# Mutating a minibinder against a YdhG-like protein

The target is a YdhG-like domain-containing protein from Pseudooceanicola.

Target sequence: MRSEATHIDDYLAELSAEQRDIVASLRHLVHAHLPQGWDETMNWGMISYDIPLEKSGKTYNGKPLMFAAIGAQKHHVGLYLCGLYCKADRKAAFEAAYTASGRKLDMGKSCLRIRHKDQIDPDSIAQALSAVTVEEFIEASRR

Starting binder sequence: QELSKKELIKLALKMYKEFPGEVEDFLEDYKSLGESKEKLLSKMSPEKIGEIIYQVSQVNIAARKWLKRQGVKIEFKEKDGKEVFRFYLQ

Co-folded model of the target and the binder:
């Protein structure tokens, strides 16, 4: 069941201790490395990093573009790197760096899946977070 | 021309064919062992099916563009303090 929380603190209170710790670690990395141009909010059961409409202009559905997101699922926490998935060469570089760290890479079509905190490779995630700017993502959304 | 529940199920199944990983990610919490996607979706409310379609379109630009090409329009309305999705064919 998706969270109905409208405030991040309420969302965090719903999570298991392990999931909360993973989410906190990922939030720290997002704040440190995701290129500027977003607002952090709750968006349909996820912590979402949305590009304001003032910056992107009109969108297909009238909602801000989701640049990244963190969502706790039944068996993992998902880190959604929306910009990275639009840039095949940068996605491949991230995958190679993560694999070289020796940690398990569990990457779906839409997200990096984290089941345990020790699977987090901060350097590789920082690289992925910084790989695509807000401006690049807006341009990709228009094409 | 608001989509009925049956039409939303068809749309979600078409989206699953094009973007299976994304749709499965958002269905993971609802799965039963051995349950078909059609049977799983039929147990859901139209609002939950719409949430899945919306979420896939949010996390994947290609899925968003695909949805637009299907002639689908999404409108958001407030009902009882909550945001609800309405899906229309153009």
């Amino acid at each position: 069941m998706r969270s109905e929380a409208t405030h991040i603190d309420d969302y965090l209170a719903e999570l298991s201790a392990e999931q909360r710790d993973i989410v906190a670690s990922l939030r720290h990395l997002v704040h440190a490395h995701l290129p500027q141009g977003w607002d952090e909010t709750m968006n349909w059961g996820m912590i979402s990093y949305d590009i304001p409409l003032e910056k992107s202009g009109k969108t297909y559905n009238g909602k801000p573009l989701m640049f990244a997101a963190i969502g706790a699922q039944k068996h993992h926490v998902g880190l959604y790197l929306c910009g990275l998935y639009c840039k095949a060469d940068r996605k491949a570089a991230f995958e190679a760096a993560y694999t070289a760290s020796g940690r398990k890479l569990d990457m779906g079509k839409s997200c990096l899946r984290i089941r345990h905190k020790d699977q987090i490779d901060p350097d590789s995630i920082a690289q992925a977070l910084s790989a695509v700017t807000v401006e690049e993502f807006i341009e990709a959304s228009r094409r | 021309q608001e989509l009925s529940k049956k039409e939303l199920i068809k749309l979600a199944l078409k989206m699953y064919k094009e973007f299976p990983g994304e749709v499965e990610d958002f269905l993971e919490d609802y799965k039963s062992l051995g349950e078909s996607k059609e049977k799983l979706l039929s147990k859901m409310s139209p609002e939950k099916i719409g949430e899945i379609i919306y979420q896939v379109s949010q996390v994947n630009i290609a899925a968003r563009k695909w949805l637009k090409r299907q002639g689908v329009k999404i409108e958001f309305k407030e009902k009882d303090g909550k945001e609800v999705f309405r899906f229309y064919l153009q």

All structures and binding outcomes here come from computation, and none has been measured.

## Binder helices 4 and 2 against the target loops

The first mutant is Y54V. In binder helix 4, Y54 rests against the target's W44. The mutation is predicted to leave the stability of the complex about the same, and it is not kept. Valine still reaches the tryptophan, and binder Q55 and Q58 now lean on it too, so a large ring seems unnecessary here.

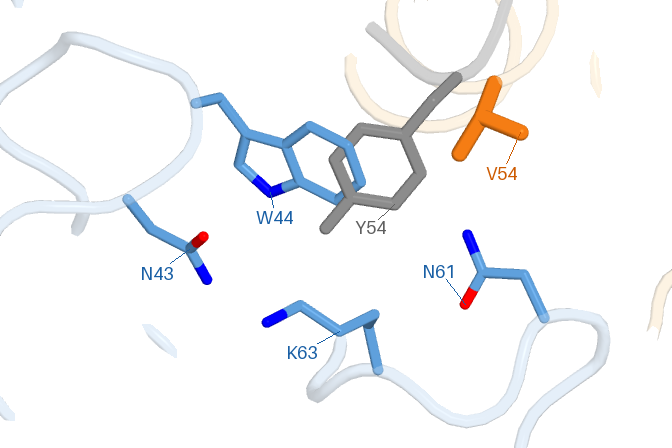
Y54V near target W44, N61 and K63, with the old side chain gray, the new one orange and target residues blue. Each close-up shows one of several predicted models, with close polar atoms joined by dashes; the discussion ignores those that don't recur across predictions.

E22P replaces a helix 2 glutamate that lies against target K109 and S110. Predicted stability hardly moves, so the starting design stays. Proline touches both residues, which suggests that this contact does not need a negative charge.

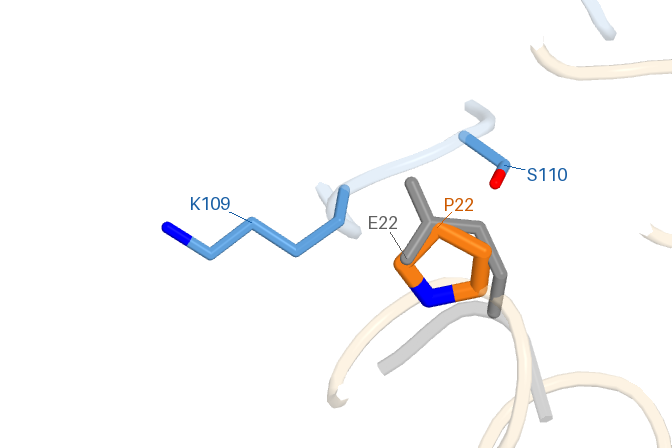
E22P beside target K109 and S110.

E22Q turns the same glutamate into a neutral amide of similar size. No clear change is predicted, and the mutation is dropped. Glutamine keeps the contact with target K109 but not S110, again implying that the charge adds little.

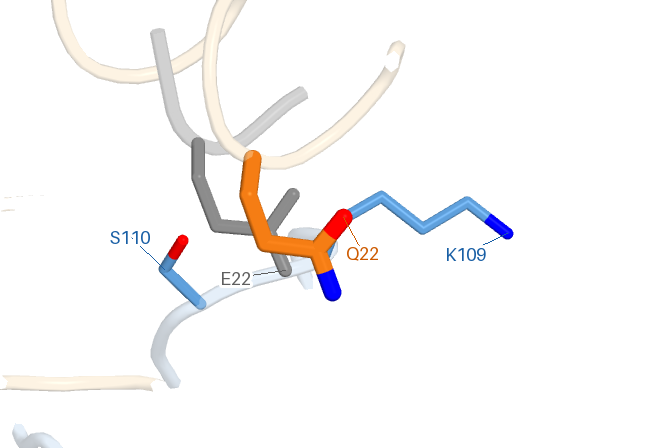
E22Q with target K109 and S110.

## Binder helix 5, target Y60 and the target's C-terminus

I61L/F76K alters binder I61, which nestles against target C86, F137 and S141, and binder F76, a strand 1 residue lying on target N61 and K63. The pair is predicted to destabilize the complex and is discarded. Leucine reaches only target A140 and S141, while the new lysine sits close to the like-charged target K63. A poorer hydrophobic fit, repulsion or both could be responsible.

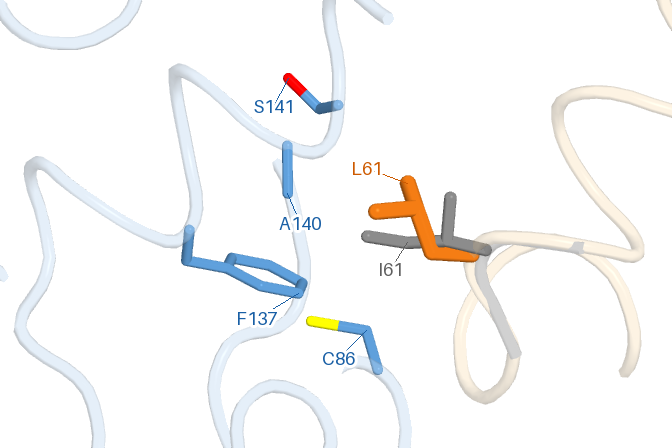
I61L among target C86, F137, A140 and S141.

In R64S/L67Q, the original arginine grazes target Y60 and L65, and the leucine rests on that same tyrosine. The prediction is a less stable complex, so neither mutation is kept. Serine makes no lasting contact, and glutamine only brushes the ring. Leaving target Y60 poorly covered from both positions may be the cause.

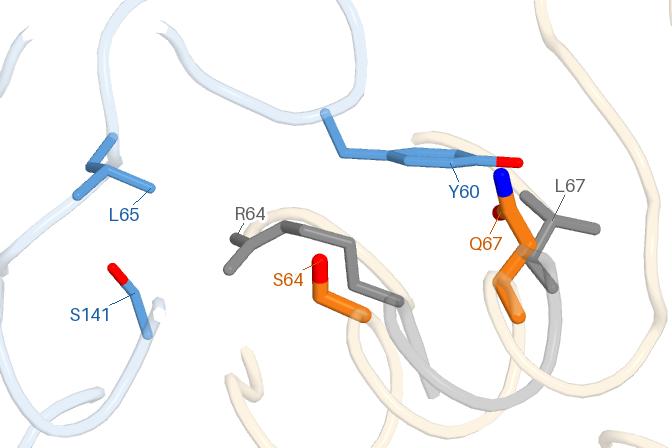
R64S/L67Q near target Y60, L65 and S141.

R64Q changes only that loosely engaged arginine. It is predicted to stabilize the complex, and this mutant becomes the best design so far. Glutamine settles against target Y60, and binder Q58 gains a hydrogen bond to the backbone of target P64. A neutral side chain of medium length probably fits beside the ring better than arginine does.

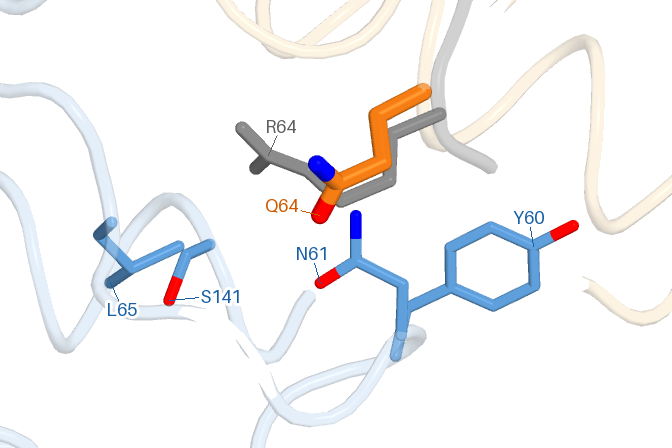
R64Q with target Y60, N61, L65 and S141.

## Around target R113, W44 and R2

G21A/Y54A adds a methyl group to binder G21, which only skims target R113, and removes the binder ring that lies on target W44. A more stable complex is predicted, and both mutations are carried forward with R64Q. The backbone of binder A21 hydrogen bonds to target R113, and binder A54 still touches the tryptophan. Binder E22 also gains a hydrogen bond to the target K109 backbone, and binder D25 gains one to target H76. Alanine favors a helix more than glycine does and may seat helix 2 better, although neither mutation is tested alone.

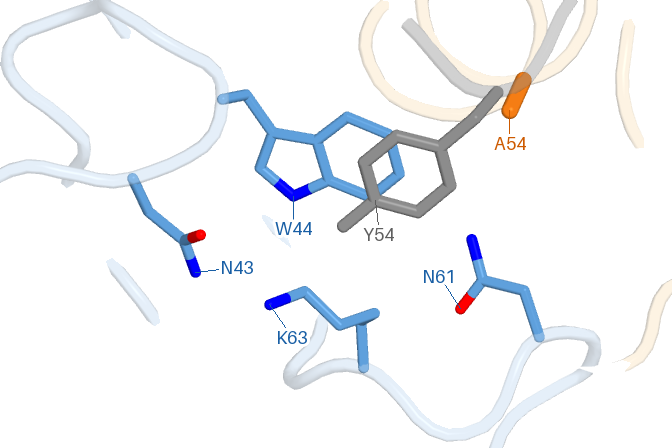
Y54A near target N43, W44, N61 and K63.

E51R/A62L reverses the charge of binder E51, which forms a salt bridge with target R2, and enlarges binder A62, which just reaches target Y85. The complex is predicted to be about as stable as with the best design so far, and the pair is set aside. The new arginine faces a like charge in target R2, while leucine makes fuller contact with target Y85. A loss and a gain may be cancelling.

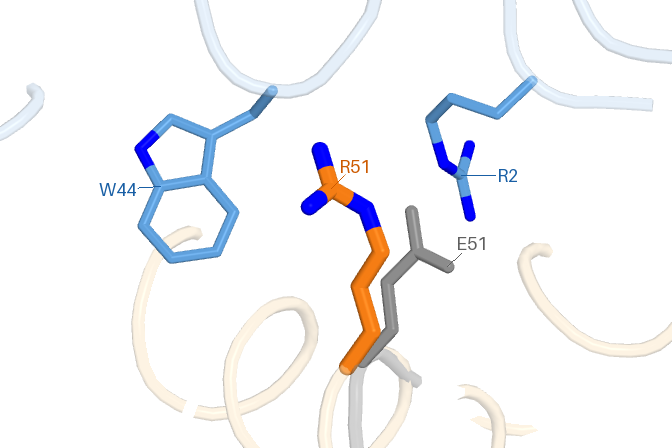
E51R beside target R2 and W44.

E22Y/E28W/Q58W introduces three aromatic side chains. Binder E22 hydrogen bonds to target K109 and S110, and binder E28 lies against target K74 and H75. Binder Q58 touches target W44 and M66 while hydrogen bonding to target N61 and the P64 backbone. This mutant is predicted to destabilize the complex greatly and is rejected.

Tryptophan at 58 touches more of the target but loses the bond to target N61. Tyrosine at 22 no longer bonds to target S110, tryptophan at 28 retains only target H75, and binder A21 and D25 lose their recently gained hydrogen bonds. The added bulk probably disrupts polar contacts that depend on precise geometry.

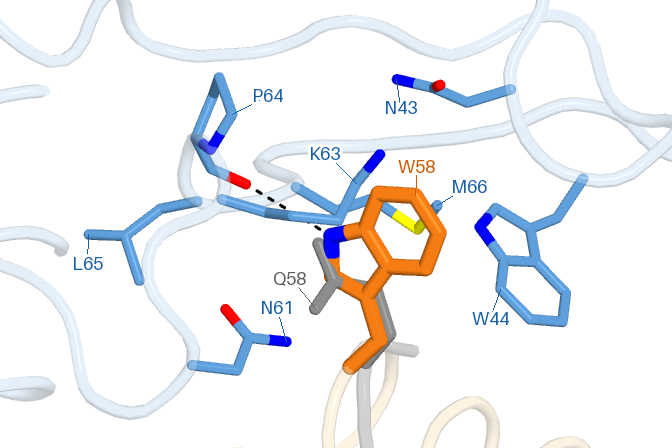
Q58W among target W44, N61, P64 and M66.

Q58L/V72N replaces the same glutamine along with binder V72, whose backbone in strand 1 hydrogen bonds to target Y60. A large destabilization is predicted, and the best design so far stands. Leucine still touches target W44 and M66, but its side chain cannot hydrogen bond. Asparagine has no stable contact, and binder Q55 loses its bond to the target W44 backbone. The lost hydrogen bonds are a plausible cause, though the cost cannot be divided between the mutations.

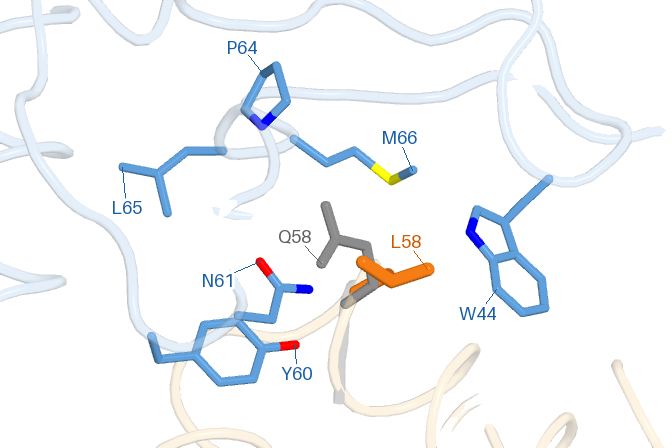
Q58L with target W44, Y60, N61, P64 and M66.

Q55M changes a helix 4 glutamine that lies against target W44 and hydrogen bonds to its backbone. The prediction is essentially unchanged, so glutamine stays. Methionine gives up the bond but touches both target R2 and W44, which may compensate.

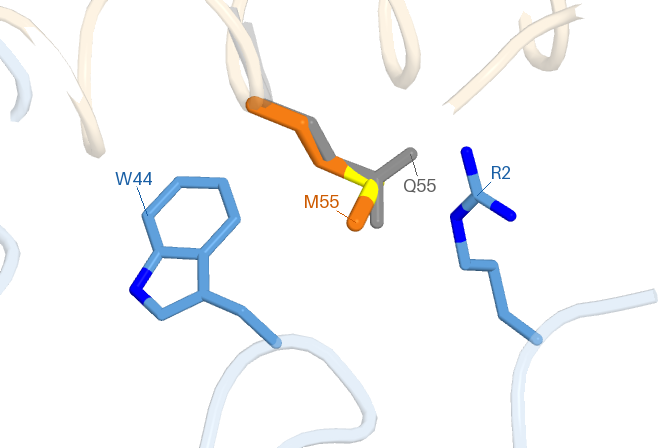
Q55M beside target R2 and W44.

E18D/E51Q/K68A involves binder E18 in helix 1, which is at the edge of contact with target K109. It also alters the glutamate paired with target R2 and a lysine resting on target Y60. It is predicted neither to stabilize nor to destabilize the complex, and is not adopted. Aspartate remains peripheral, and alanine only grazes the tyrosine. Glutamine hydrogen bonds to target R2, perhaps standing in for the salt bridge.

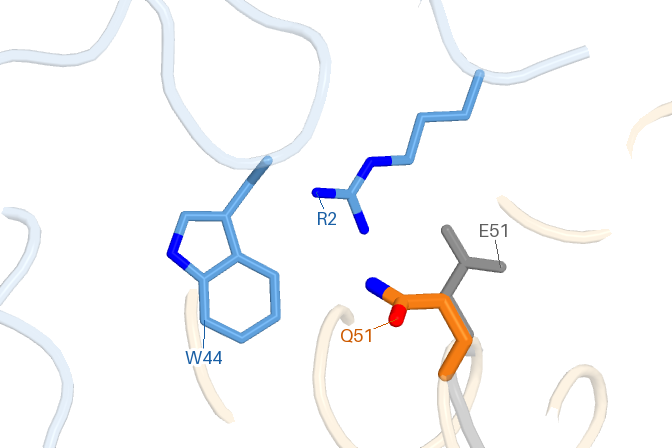
E51Q near target R2 and W44.

Q55I/Q58W/E83Q replaces both binder glutamines beside target W44, plus a strand 2 glutamate that forms salt bridges with target R2 and K63. Together they are predicted to destabilize the complex, and none is kept. All three new side chains touch target W44, but the salt bridges disappear, as do the hydrogen bonds to target N61 and the W44 backbone. Extra surface contact seems a poor substitute for these polar links.

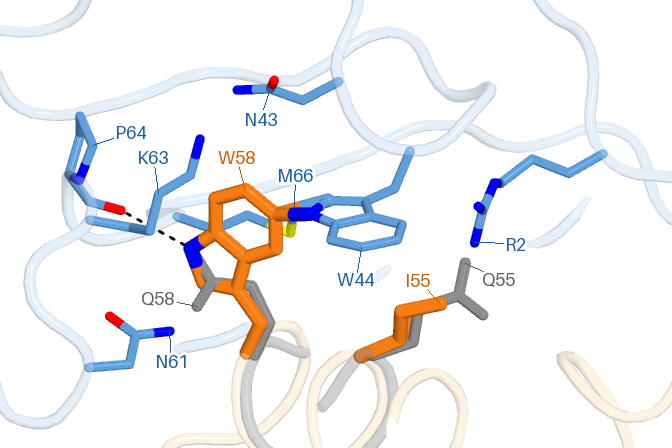
Q55I/Q58W around target W44, N61, K63 and P64.

## The rim of the interface

In E28D/N60S/K65R, the original glutamate contacts target K74 and H75, and the asparagine, in a binder loop, touches target S110. The helix 5 lysine lies along target R143 and hydrogen bonds to the target A140 backbone. The mutant is predicted to stabilize the complex, so all three mutations join the best design so far.

Aspartate and serine only brush target K74 and S110, respectively. Arginine keeps the backbone bond but sits near the positive charge of target R143. These contacts do not explain the gain. A small shift in fit might, since binder E22 now reaches target G108 and binder I61 reaches target A140.

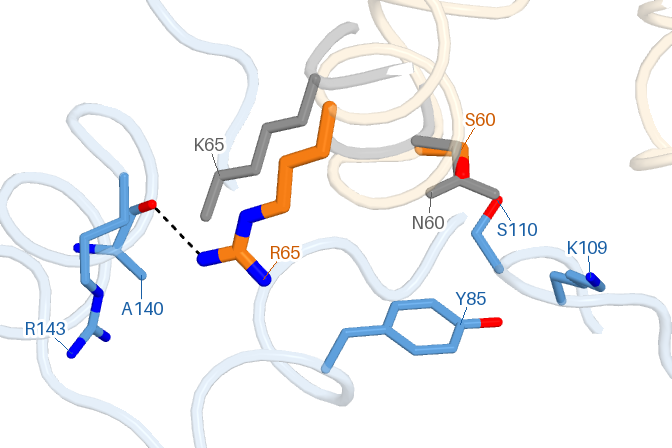
N60S/K65R with target S110, A140 and R143.

E18I/F26Y/E83R changes the glutamate near target K109, a helix 2 phenylalanine seated on target M46 and Y80, and the glutamate now paired with target K63. Destabilization is predicted, and the mutant is dropped. Isoleucine stays marginal, while tyrosine leaves the hydrophobic patch to hydrogen bond with target R2, which loses its salt bridge to binder E51. Arginine lies on target W44 without the bridge to target K63. The vacated patch and the lost charge pairs could each contribute.

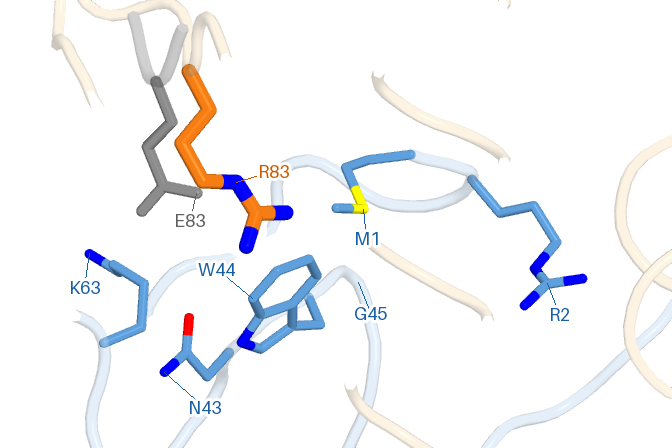
E83R near target R2, W44 and K63.

D29P/A54S/L67R replaces a helix 2 aspartate bonded to the backbone of target M1, the alanine on target W44 and the leucine on target Y60. Predicted stability is about level, and nothing is carried forward. Proline only skims target M1 and K74, serine keeps the tryptophan contact, and arginine scarcely meets the tyrosine. Target Y60 loses its hydrogen bond to binder V72 but gains others from binder S57 and Q58, which may balance the losses.

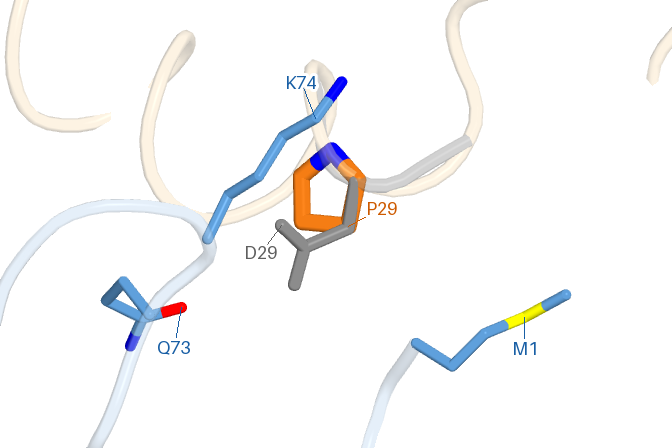
D29P beside target M1, Q73 and K74.

E18F/K73Y puts rings in place of binder E18 and the strand 1 residue K73, which make only glancing contact with target K109 and Y60, respectively. No appreciable change in stability is predicted, and the pair is not kept. Neither ring engages the target any further, probably because both positions lie outside the main contact surface.

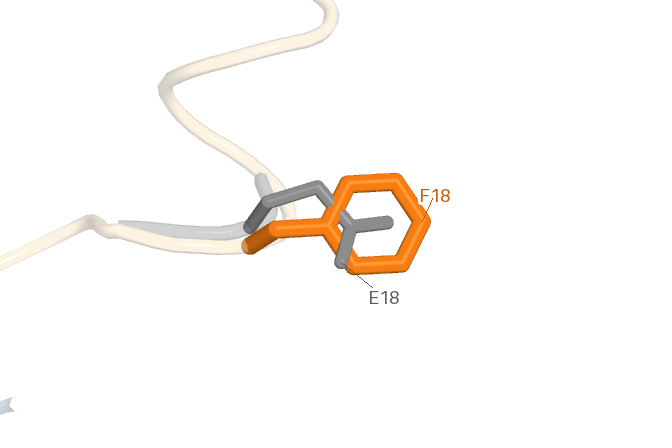
E18F, with no target residue close enough to be drawn.

## The whole interface

The best design overall carries G21A/E28D/Y54A/N60S/R64Q/K65R and is predicted to form a far more stable complex than the starting binder.

Final binder sequence: QELSKKELIKLALKMYKEFPAEVEDFLDDYKSLGESKEKLLSKMSPEKIGEIIAQVSQVSIAAQRWLKRQGVKIEFKEKDGKEVFRFYLQ

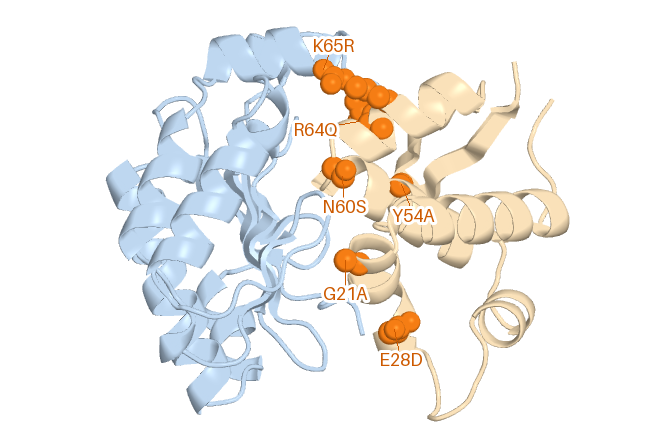
The final complex, with the target pale blue, the binder pale orange and side chains that differ from the start as orange spheres.

The predictions favor a binder that combines hydrogen bonds to the target's loops with well-fitted hydrophobic contacts. On the polar side, they favor glutamine at binder position 58 for target N61 and P64, glutamine at 64 against target Y60, and acidic residues at 25 and 83 facing target R113 and K63. On the hydrophobic side, they favor phenylalanine at 26 on target M46 and Y80, and isoleucine at 61 against the target's C-terminal helix. Alanines at 21 and 54 are favored together, as is E28D/N60S/K65R. Among these preferences, only glutamine at 64 is isolated by a single mutation, and the rest are inferred from combined mutants or modelled contacts.

Binder positions 18, 51, 54 and 73 tolerate varied side chains, 22 accepts proline or glutamine in the starting design, and 55 accepts methionine. The predictions disfavor combinations that put leucine or tryptophan at 58, pull 26 or 61 off their hydrophobic patches, strip contacts from target Y60 without replacing them, or place a positive charge at 76 or 83 near target K63.